Replacement by replacement: a minibinder against a DUF6894 domain-containing protein

The target is a DUF6894 domain-containing protein from Methylobacterium, possibly one domain of a longer chain, and the binder is a 94-residue minibinder.

Target sequence: MPRFFGHMHTPAGIEVDRTGLEFPSFEAAYLAICQCIMEIMSEADVRKILPERCWFEITDAAGRCLMKVPFAEAVEQALRALRDAARR

Starting binder sequence: GREEIEEILRRIIKVLRELSKKMDNKEIKKILREMIEVLEEYLENGVSPLTEEDLPYLLFLFAFVKVIIEEYGETSEEWEEELLEILRELRRRR

The two are predicted to dock like this:
């Protein structure tokens, strides 16, 4: 399984992911990053984390940037999940 | 119980509507309207009440709104109390 890395960019700097995680696909890594954003924002004082100023950079093992995921994009994912739950 | 969560959701929707009227940012207004639509679906359908599995999504969305409220110079105390009430209700249902 390929290994992906998620580096968090904030106004304070970059929090580098030195470990990474193996996922069956890039899409799986993307969804995990969205979940990670949701957990970070749910437990942090959001006055210190402005979603429009923060984003994850997903890279492969060679360090190539595959995608940038703004924290705001996770809002759409959370809304989609709640809408699906409401319709159960 | 379920009736308490529904009452809290109605109050939250009211706050979101007032906040949406104050917004000039189109992306934030869209997000607020989508939040209202989702919460209204919970109230309309009633078949699938909020559960602990929904909690991470709700906490994240509520934290997002708190940032917006405070950036517009308003106090978020009432909003925080609503969030805490929902949080307590959902976590007691493990």
């Amino acid at each position: 399984m390929p290994r992906f890395f998620g580096h968090m960019h904030t106004p304070a700097g970059i929090e580098v992911d030195r470990t990474g995680l193996e996922f069956p696909s890039f899409e799986a890594a993307y969804l995990a990053i969205c979940q990670c954003i949701m957990e970070i924002m749910s437990e942090a004082d959001v006055r210190k984390i402005l979603p429009e100023r923060c984003w994850f950079e997903i890279t492969d093992a060679a360090g190539r940037c595959l995608m940038k995921v703004p924290f705001a994009e996770a809002v759409e994912q959370a809304l989609r999940a709640l809408r699906d739950a409401a319709r159960r | 119980g379920r009736e308490e969560i529904e009452e809290i959701l109605r109050r939250i929707i009211k706050v979101l509507r007032e906040l949406s009227k104050k917004m000039d940012n189109k992306e934030i207004k869209k997000i607020l309207r989508e939040m209202i639509e989702v919460l209204e679906e919970y109230l309309e359908n009633g078949v699938s009440p909020l559960t602990e599995e929904d909690l991470p999504y709700l906490l994240f969305l509520f934290a997002f709104v708190k940032v917006i409220i405070e950036e517009y110079g308003e106090t978020s105390e009432e909003w925080e109390e609503e969030l805490l009430e929902i949080l307590r209700e959902l976590r007691r249902r493990r």

Nothing here has been measured in a lab: the structures are computed, and each effect is called from how a structure prediction model scores the interface.

The first step is Y42F, on helix 2 of the binder. In the starting design, which serves as the first baseline, Y42 lies against the target's L82, A85 and A86. The replacement outperforms the baseline in silico, so F42 is carried forward. The new ring keeps all three neighbors, although the binder's S48 loses its hydrogen bond to the backbone of the target's A85. A likely reason is that the surroundings are nonpolar, and phenylalanine offers them the same aromatic face without a hydroxyl to accommodate.

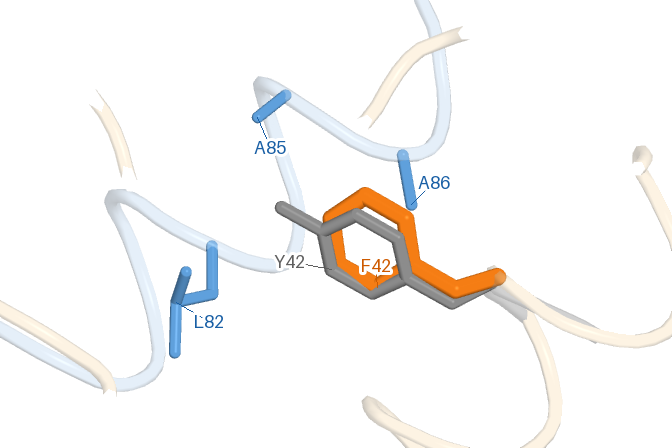
Close-up of Y42F, with the old side chain in gray, the new one in orange and the target's L82, A85 and A86 in blue. The close-ups each come from a single predicted structure, whose polar contacts are dashed; the discussion ignores those that don't recur across predictions.

The next step is E70R, on helix 3. E70 sits at the rim of the interface, only grazing the target's R47 and K48. Predicted affinity stays about level, and the baseline keeps E70. R70 makes equally light contact, now with the target's V46, K48 and I49, while the binder's V67 settles against P51 and its Y72 hydrogen-bonds to E52. Placing a positive charge near the target's basic residues might be expected to cost something, but contacts this loose probably carry little weight either way.

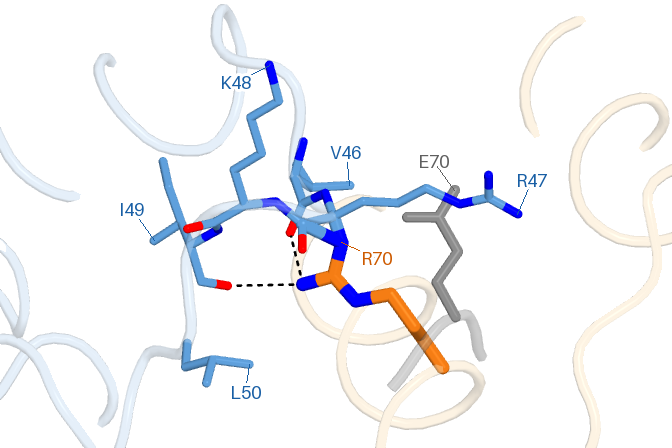
Close-up of E70R, with the target's V46, R47, K48, I49 and L50.

F60G removes a whole side chain from helix 3. F60 reaches the target's M38, M41, A74, V75 and A78, a broad nonpolar contact. The variant nevertheless performs about as well as the baseline in silico, and F60 stays. G60 is left with only faint contact to M38, M41 and S42. Around it, the binder's Y57 now meets the target's Q35, L61 meets M38 and A63 meets S42. These neighboring contacts may make up for the lost ring.

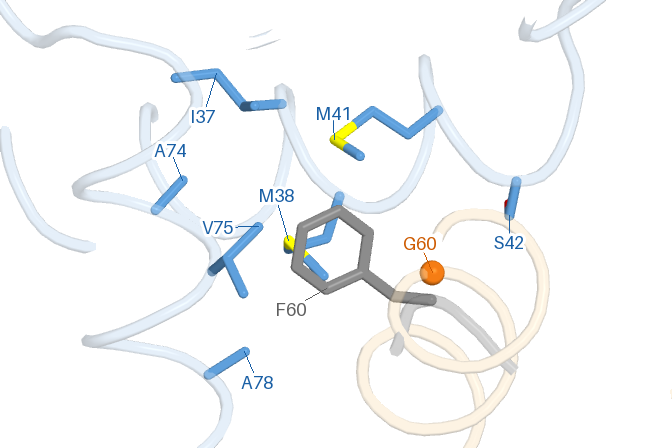
Close-up of F60G, with the target's I37, M38, M41, S42, A74, V75 and A78.

E71L, further along helix 3, swaps a charged side chain for a nonpolar one of similar size. E71 rests on the target's L50. Predicted affinity neither rises nor falls noticeably, and the baseline is unchanged. L71 rests on the same L50, and the binder's V67 gains a contact with P51. A leucine should suit a leucine better than a glutamate does, yet this one contact is probably too small a part of the interface to shift the result.

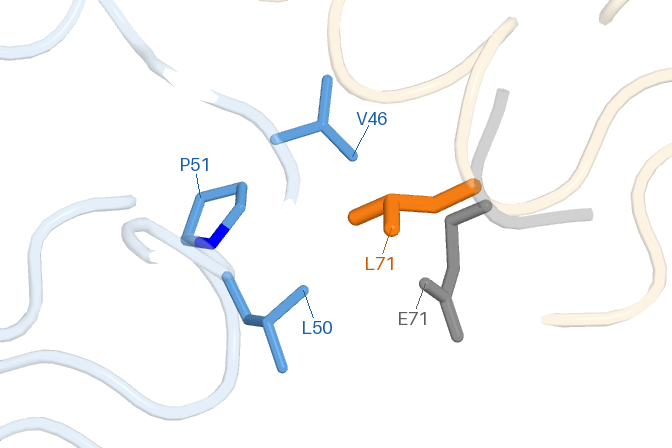
Close-up of E71L, with the target's V46, L50 and P51.

Three replacements arrive together in the following step: E34M and F42Y on helix 2, and E70V on helix 3. E34 lies along the target's L79 with its negative charge near that of the target's E76; F42 covers L82, A85 and A86; E70 only grazes R47 and K48. The trio underperforms in silico, and the baseline stands. The model does not place this variant reliably, so its new contacts cannot be read. F42Y puts back the hydroxyl that the first step removed, which fits the idea that this nonpolar spot prefers a plain ring, but the three effects cannot be separated.

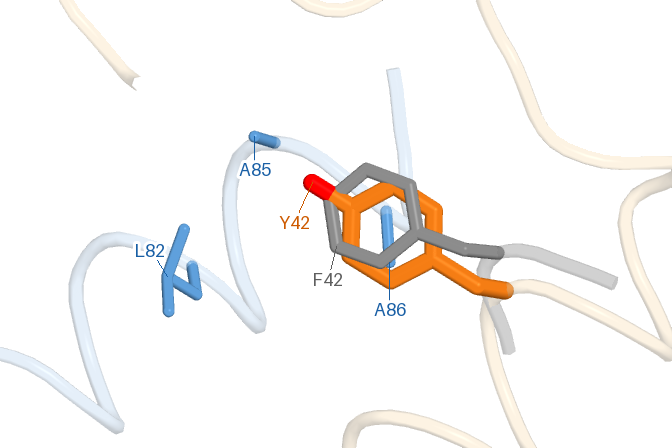
Close-up of F42Y, with the target's L82, A85 and A86.

L59F enlarges a helix 3 side chain that has only a glancing contact with the target's S42. The result is level with the baseline, which keeps L59. F59 has the same slight contact with S42 and nothing more. The likely reason is simple: a bigger nonpolar group adds little where there is almost no target surface to meet it.

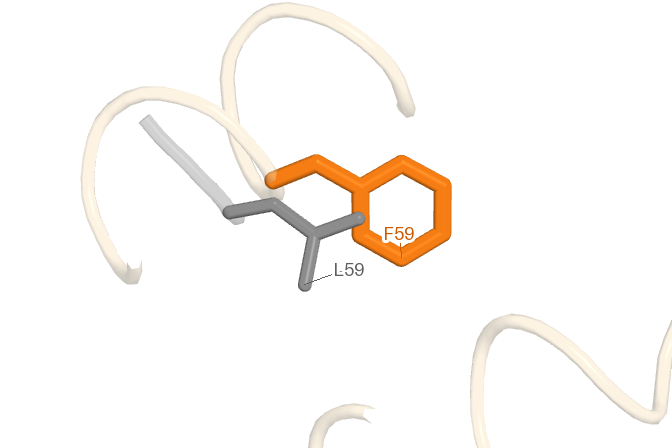
Close-up of L59F, where no target residue is close enough to be drawn.

The next step changes three helix 3 positions at once: P56T, Y57M and F64Y. P56 just reaches the target's S42, Y57 lies against M38, A78, A81 and L82, and F64 contacts P51 and V75. Predicted affinity rises by a large margin, and all three replacements enter the baseline. T56 now has light contacts with the target's Q35, M38, E39 and S42; M57 holds the same four residues as the tyrosine did; Y64 adds M41 and A72 to its earlier pair. Elsewhere, the binder's L61 gains V75, V67 gains P51 and Y72 hydrogen-bonds to E52, while M35 lets go of L79. The broader set of contacts probably underlies the gain, but this step cannot say which replacement matters most.

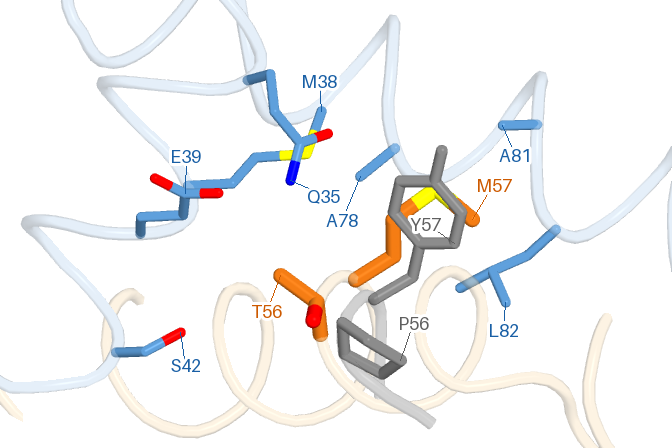
Close-up of Y57M and P56T, with the target's Q35, M38, E39, S42, A78, A81 and L82.

I31W turns to helix 2, where I31 sits against the target's V75. The variant underperforms badly in silico, and I31 remains in the baseline. W31 no longer rests on V75 and instead hydrogen-bonds to the target's E76. Nearby, the binder's M35 picks up L79 as E34 loses it. Tryptophan is much larger than isoleucine, and the likely problem is that there is no room for it beside V75.

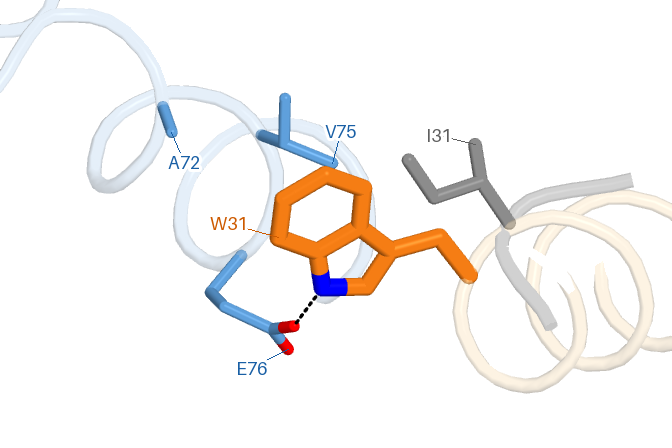
Close-up of I31W, with the target's A72, V75 and E76.

Another group of three follows: E34R on helix 2, P49V in the loop before helix 3, and I68V on helix 3. E34 rests on the target's L79 close to the like charge of E76, P49 is at the margin near R88, and I68 lies against P51 and E52. In silico the trio matches the baseline, which does not change. R34 forms a salt bridge with E76 and keeps L79, V49 has no lasting contact, and the smaller V68 keeps E52 but loses P51. The binder's V67 also reaches M41. The favorable charge pair may be offset by the contact lost at position 68, though the grouping prevents a firm reading.

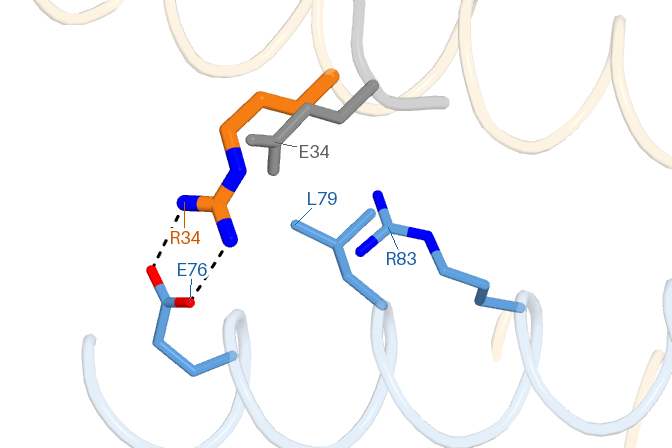
Close-up of E34R, with the target's E76, L79 and R83.

Y64W tests a larger aromatic on helix 3. Y64 contacts the target's M41, P51, A72 and V75. Predicted affinity falls, and the baseline keeps its tyrosine. W64 holds on to P51 and V75 but gives up M41 and A72; on helix 2, M35 gains the target's L79 while E34 loses it. The bulkier ring system seems to fit this site less well than tyrosine.

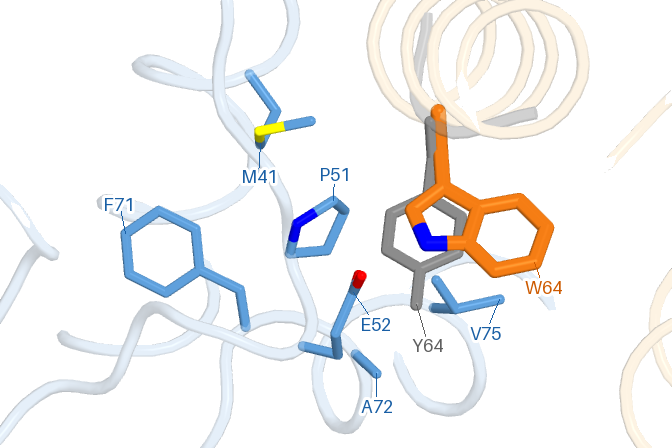
Close-up of Y64W, with the target's M41, P51, E52, F71, A72 and V75.

Y64W returns in the next step alongside V47F, in the loop after helix 2, and E71W on helix 3. V47 only brushes the target's A86, Y64 has the four contacts just described, and E71 rests on L50 near the like charge of E52. Together they fall far below the baseline in silico, and none is kept. F47 finds no stable partner. W64 this time touches M41, P51, F71, A72 and V75, and W71 covers R47, I49 and L50 with a hydrogen bond to the backbone of I49. M35 and V38 gain L79 and V67 gains M41, but M57 loses A81, and L61 loses both V75 and A78. Y64W is unfavorable alone, so it may contribute here; the large rings add contacts of their own, perhaps at the expense of the nonpolar ones at 57 and 61.

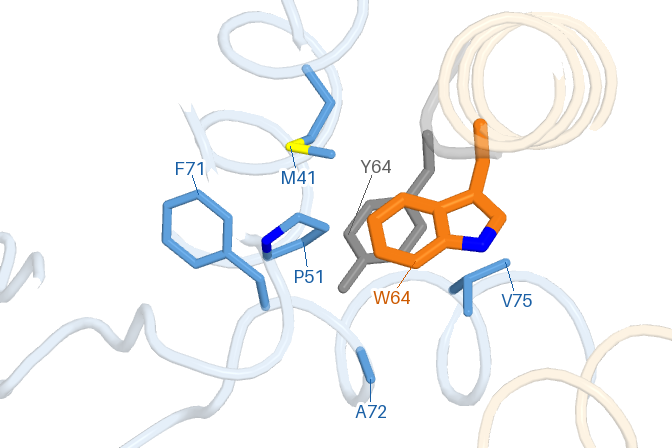
Close-up of Y64W from the triple variant, the old binder laid onto the new pose, with the target's M41, P51, F71, A72 and V75.

M57L exchanges one nonpolar side chain for another on helix 3. M57 lies against the target's M38, A78, A81 and L82. The replacement underperforms in silico, and M57 stays. L57 touches exactly the same four residues, so the contacts do not explain the drop. One inference is shape: methionine is longer and unbranched, and may fill this surface better than the shorter, branched leucine.

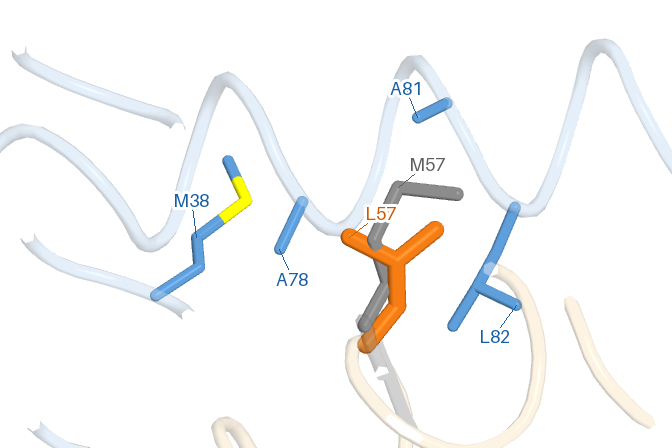
Close-up of M57L, with the target's M38, A78, A81 and L82.

The next step combines D54N and F60G on helix 3 with R91K on helix 4. D54 forms a salt bridge with the target's R88, F60 spans M38, M41, A74, V75 and A78, and R91 hydrogen-bonds to the backbone of S42. Predicted affinity is essentially unchanged, and so is the baseline. N54 lies against L82 instead, G60 has only weak contact with M38, M41 and S42, and K91 has no steady partner. The binder's L59 gains S42 and L61 trades A78 for M38, while Y72 loses its hydrogen bond to E52 and K66 comes near the like charge of R47. As in the earlier F60G variant, shifts among the neighbors may cover for the missing ring.

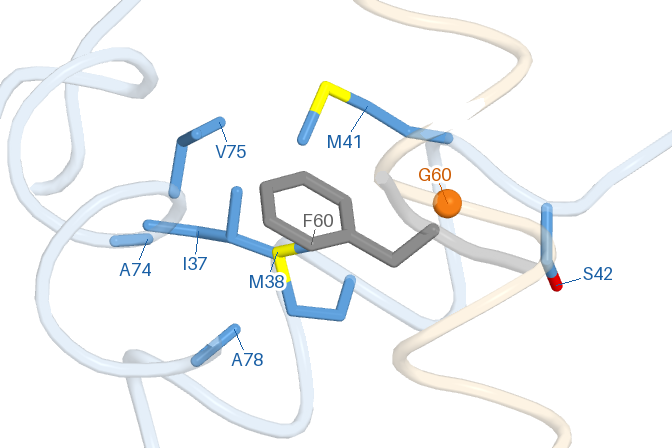
Close-up of F60G from this triple variant, with the target's I37, M38, M41, S42, A74, V75 and A78.

F60Y keeps the ring at position 60 and adds a hydroxyl. F60 has the same five nonpolar target neighbors as before. The variant underperforms the baseline, which retains phenylalanine. Y60 keeps M38 but swaps the rest for the target's E39 and S42. Around it, M35 gains L79 and L61 gains L82, while E34 loses L79, M57 loses A81 and L61 loses V75. The polar hydroxyl probably sits poorly among nonpolar residues, a cost that glycine, having no side chain, does not incur.

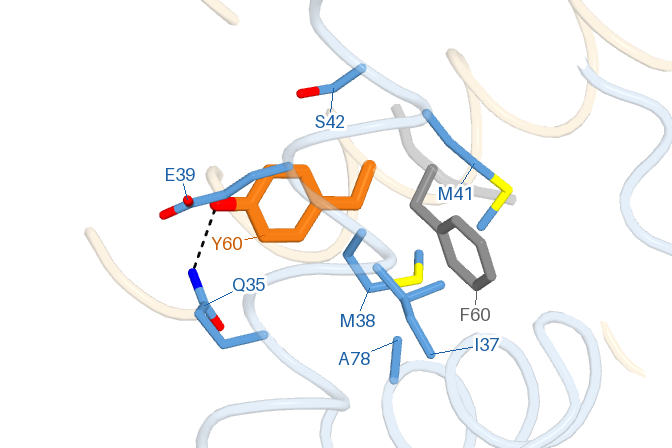
Close-up of F60Y, with the target's Q35, I37, M38, E39, M41, S42 and A78.

A further trio joins V38Q on helix 2 with L61N and Y72H on helix 3. V38 rests on the target's L82 and R83, L61 on V75, A78 and L79, and Y72 hydrogen-bonds to E52. Predicted affinity falls steeply, and the baseline is kept. The model settles on no dependable placement, so there are no new contacts to compare. Two of the replacements put polar amides where nonpolar side chains met largely nonpolar surface, a plausible cause, though the share of each is unknown.

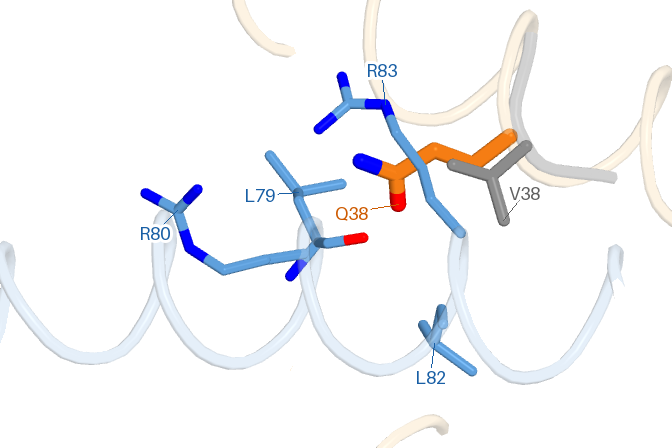
Close-up of V38Q, the variant laid onto the earlier design's pose, with the target's L79, R80, L82 and R83.

D54E lengthens an acidic side chain at the start of helix 3. D54 is salt-bridged to the target's R88. The replacement outperforms the baseline in silico, and E54 is carried forward. E54 lies against L82 and A85, and the salt bridge to R88 is no longer seen. Elsewhere, the binder's L59 meets S42, R91 forms a salt bridge with D45, and R94 hydrogen-bonds to S42. Glutamate's extra length probably lets it reach along L82 and A85.

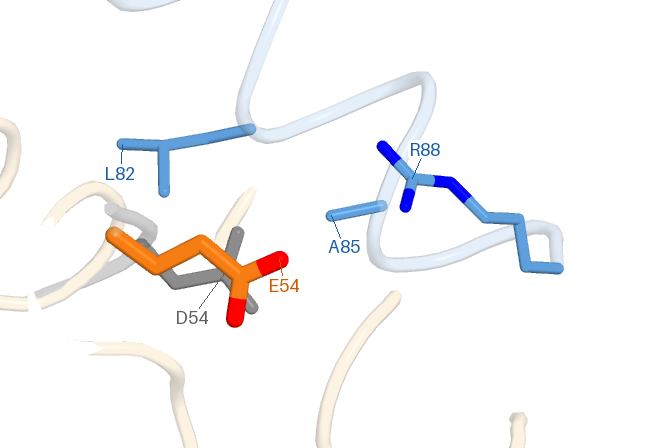
Close-up of D54E, with the target's L82, A85 and R88.

L87K is on helix 4, where L87 comes only marginally near the target's D45. The variant does far worse than the baseline in silico, and L87 is retained. K87 makes no steady contact. E54 loses L82, L59 loses S42 and Y64 loses A72, while L61 gains L82 and the backbone of P49 hydrogen-bonds to R88. Opposite charges should attract, so a lysine near D45 looks reasonable on paper, and the direct contacts do not explain so large a drop. Perhaps the leucine matters more to the binder's own packing.

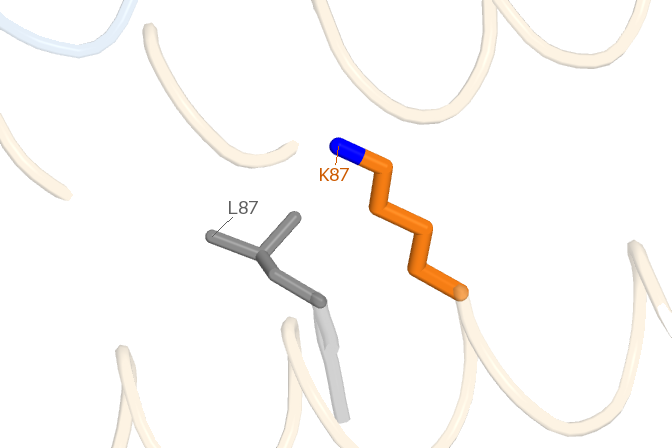
Close-up of L87K, the old binder laid onto the new pose, where no target residue is close enough to be drawn.

V67D places a charge on helix 3 where V67 touches the target's A44 and P51. The outcome is on a par with the baseline, which keeps valine. D67 still meets P51 but not A44, and the binder's E70 now forms a salt bridge with K48. That new charge pair may balance the nonpolar contact given up.

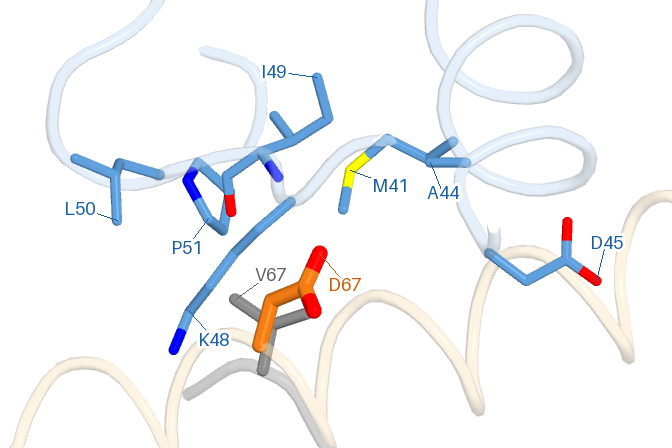
Close-up of V67D, with the target's M41, A44, D45, K48, I49, L50 and P51.

The next step groups I31N on helix 2 with L61Q and A63G on helix 3. I31 rests on the target's V75, L61 on V75, A78 and L79, and A63 skims M41, S42 and A44. The trio underperforms by a wide margin, leaving the baseline as it was. Again the model gives no trustworthy placement to read. Polar amides replacing isoleucine and leucine against a nonpolar surface are a likely cause, but the effects cannot be divided.

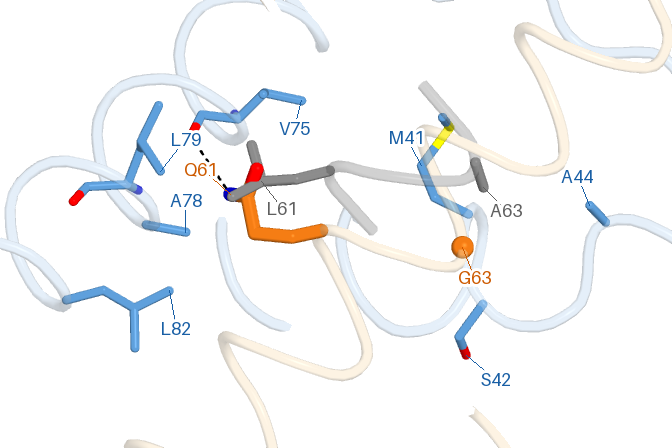
Close-up of L61Q and A63G, with the target's M41, S42, A44, V75, A78, L79 and L82.

That was the final step, and the best design is the one that took in D54E. It carries Y42F, D54E, P56T, Y57M and F64Y, and its predicted affinity is far above that of the starting design.

Final binder sequence: GREEIEEILRRIIKVLRELSKKMDNKEIKKILREMIEVLEEFLENGVSPLTEEELTMLLFLFAYVKVIIEEYGETSEEWEEELLEILRELRRRR

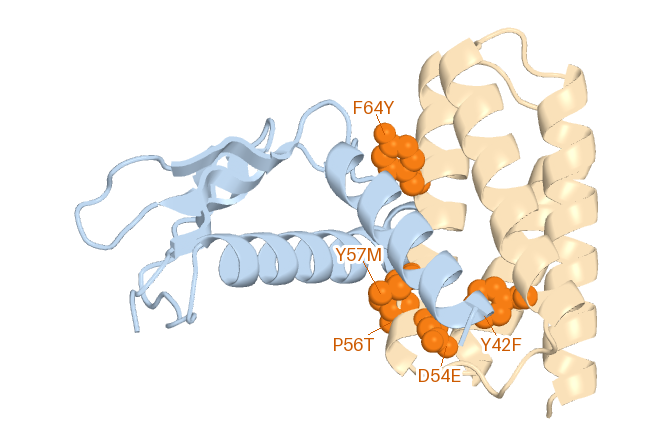
The whole final complex, target in pale blue and binder in pale orange, with the side chains that differ from the start shown as orange spheres.

What this target wants, as far as the predictions go, is a mostly nonpolar face on helices 2 and 3 of the binder, set against its M38, M41, V75, A78, L79, L82, A85 and A86. Position 42 favors phenylalanine over tyrosine. Position 57 favors methionine over leucine; its advantage over the original tyrosine appears only in a group. Position 64 favors tyrosine over tryptophan, while its gain over phenylalanine comes from that same group. Position 60 accepts phenylalanine or glycine but not tyrosine, so a large contact is not always an essential one.

Isoleucine at 31 should not become tryptophan. Polar replacements at 31, 38 and 61 are best avoided too, though they were tried only in combinations. At 54, glutamate is favored over aspartate, apparently for its reach more than for a salt bridge. Leucine at 87 is worth keeping despite its slight contact with the target.

The rim is more forgiving: single replacements at 59, 67, 70 and 71 change little, so effort there is predicted to return less. The final model also shows E41 salt-bridged to the target's R87, N45 hydrogen-bonded to the backbone of A86, and R91 reaching S42 and D45. The first two were never varied, and R91K was tried only in a neutral group, so keeping all three is a cautious choice, not a demonstrated need.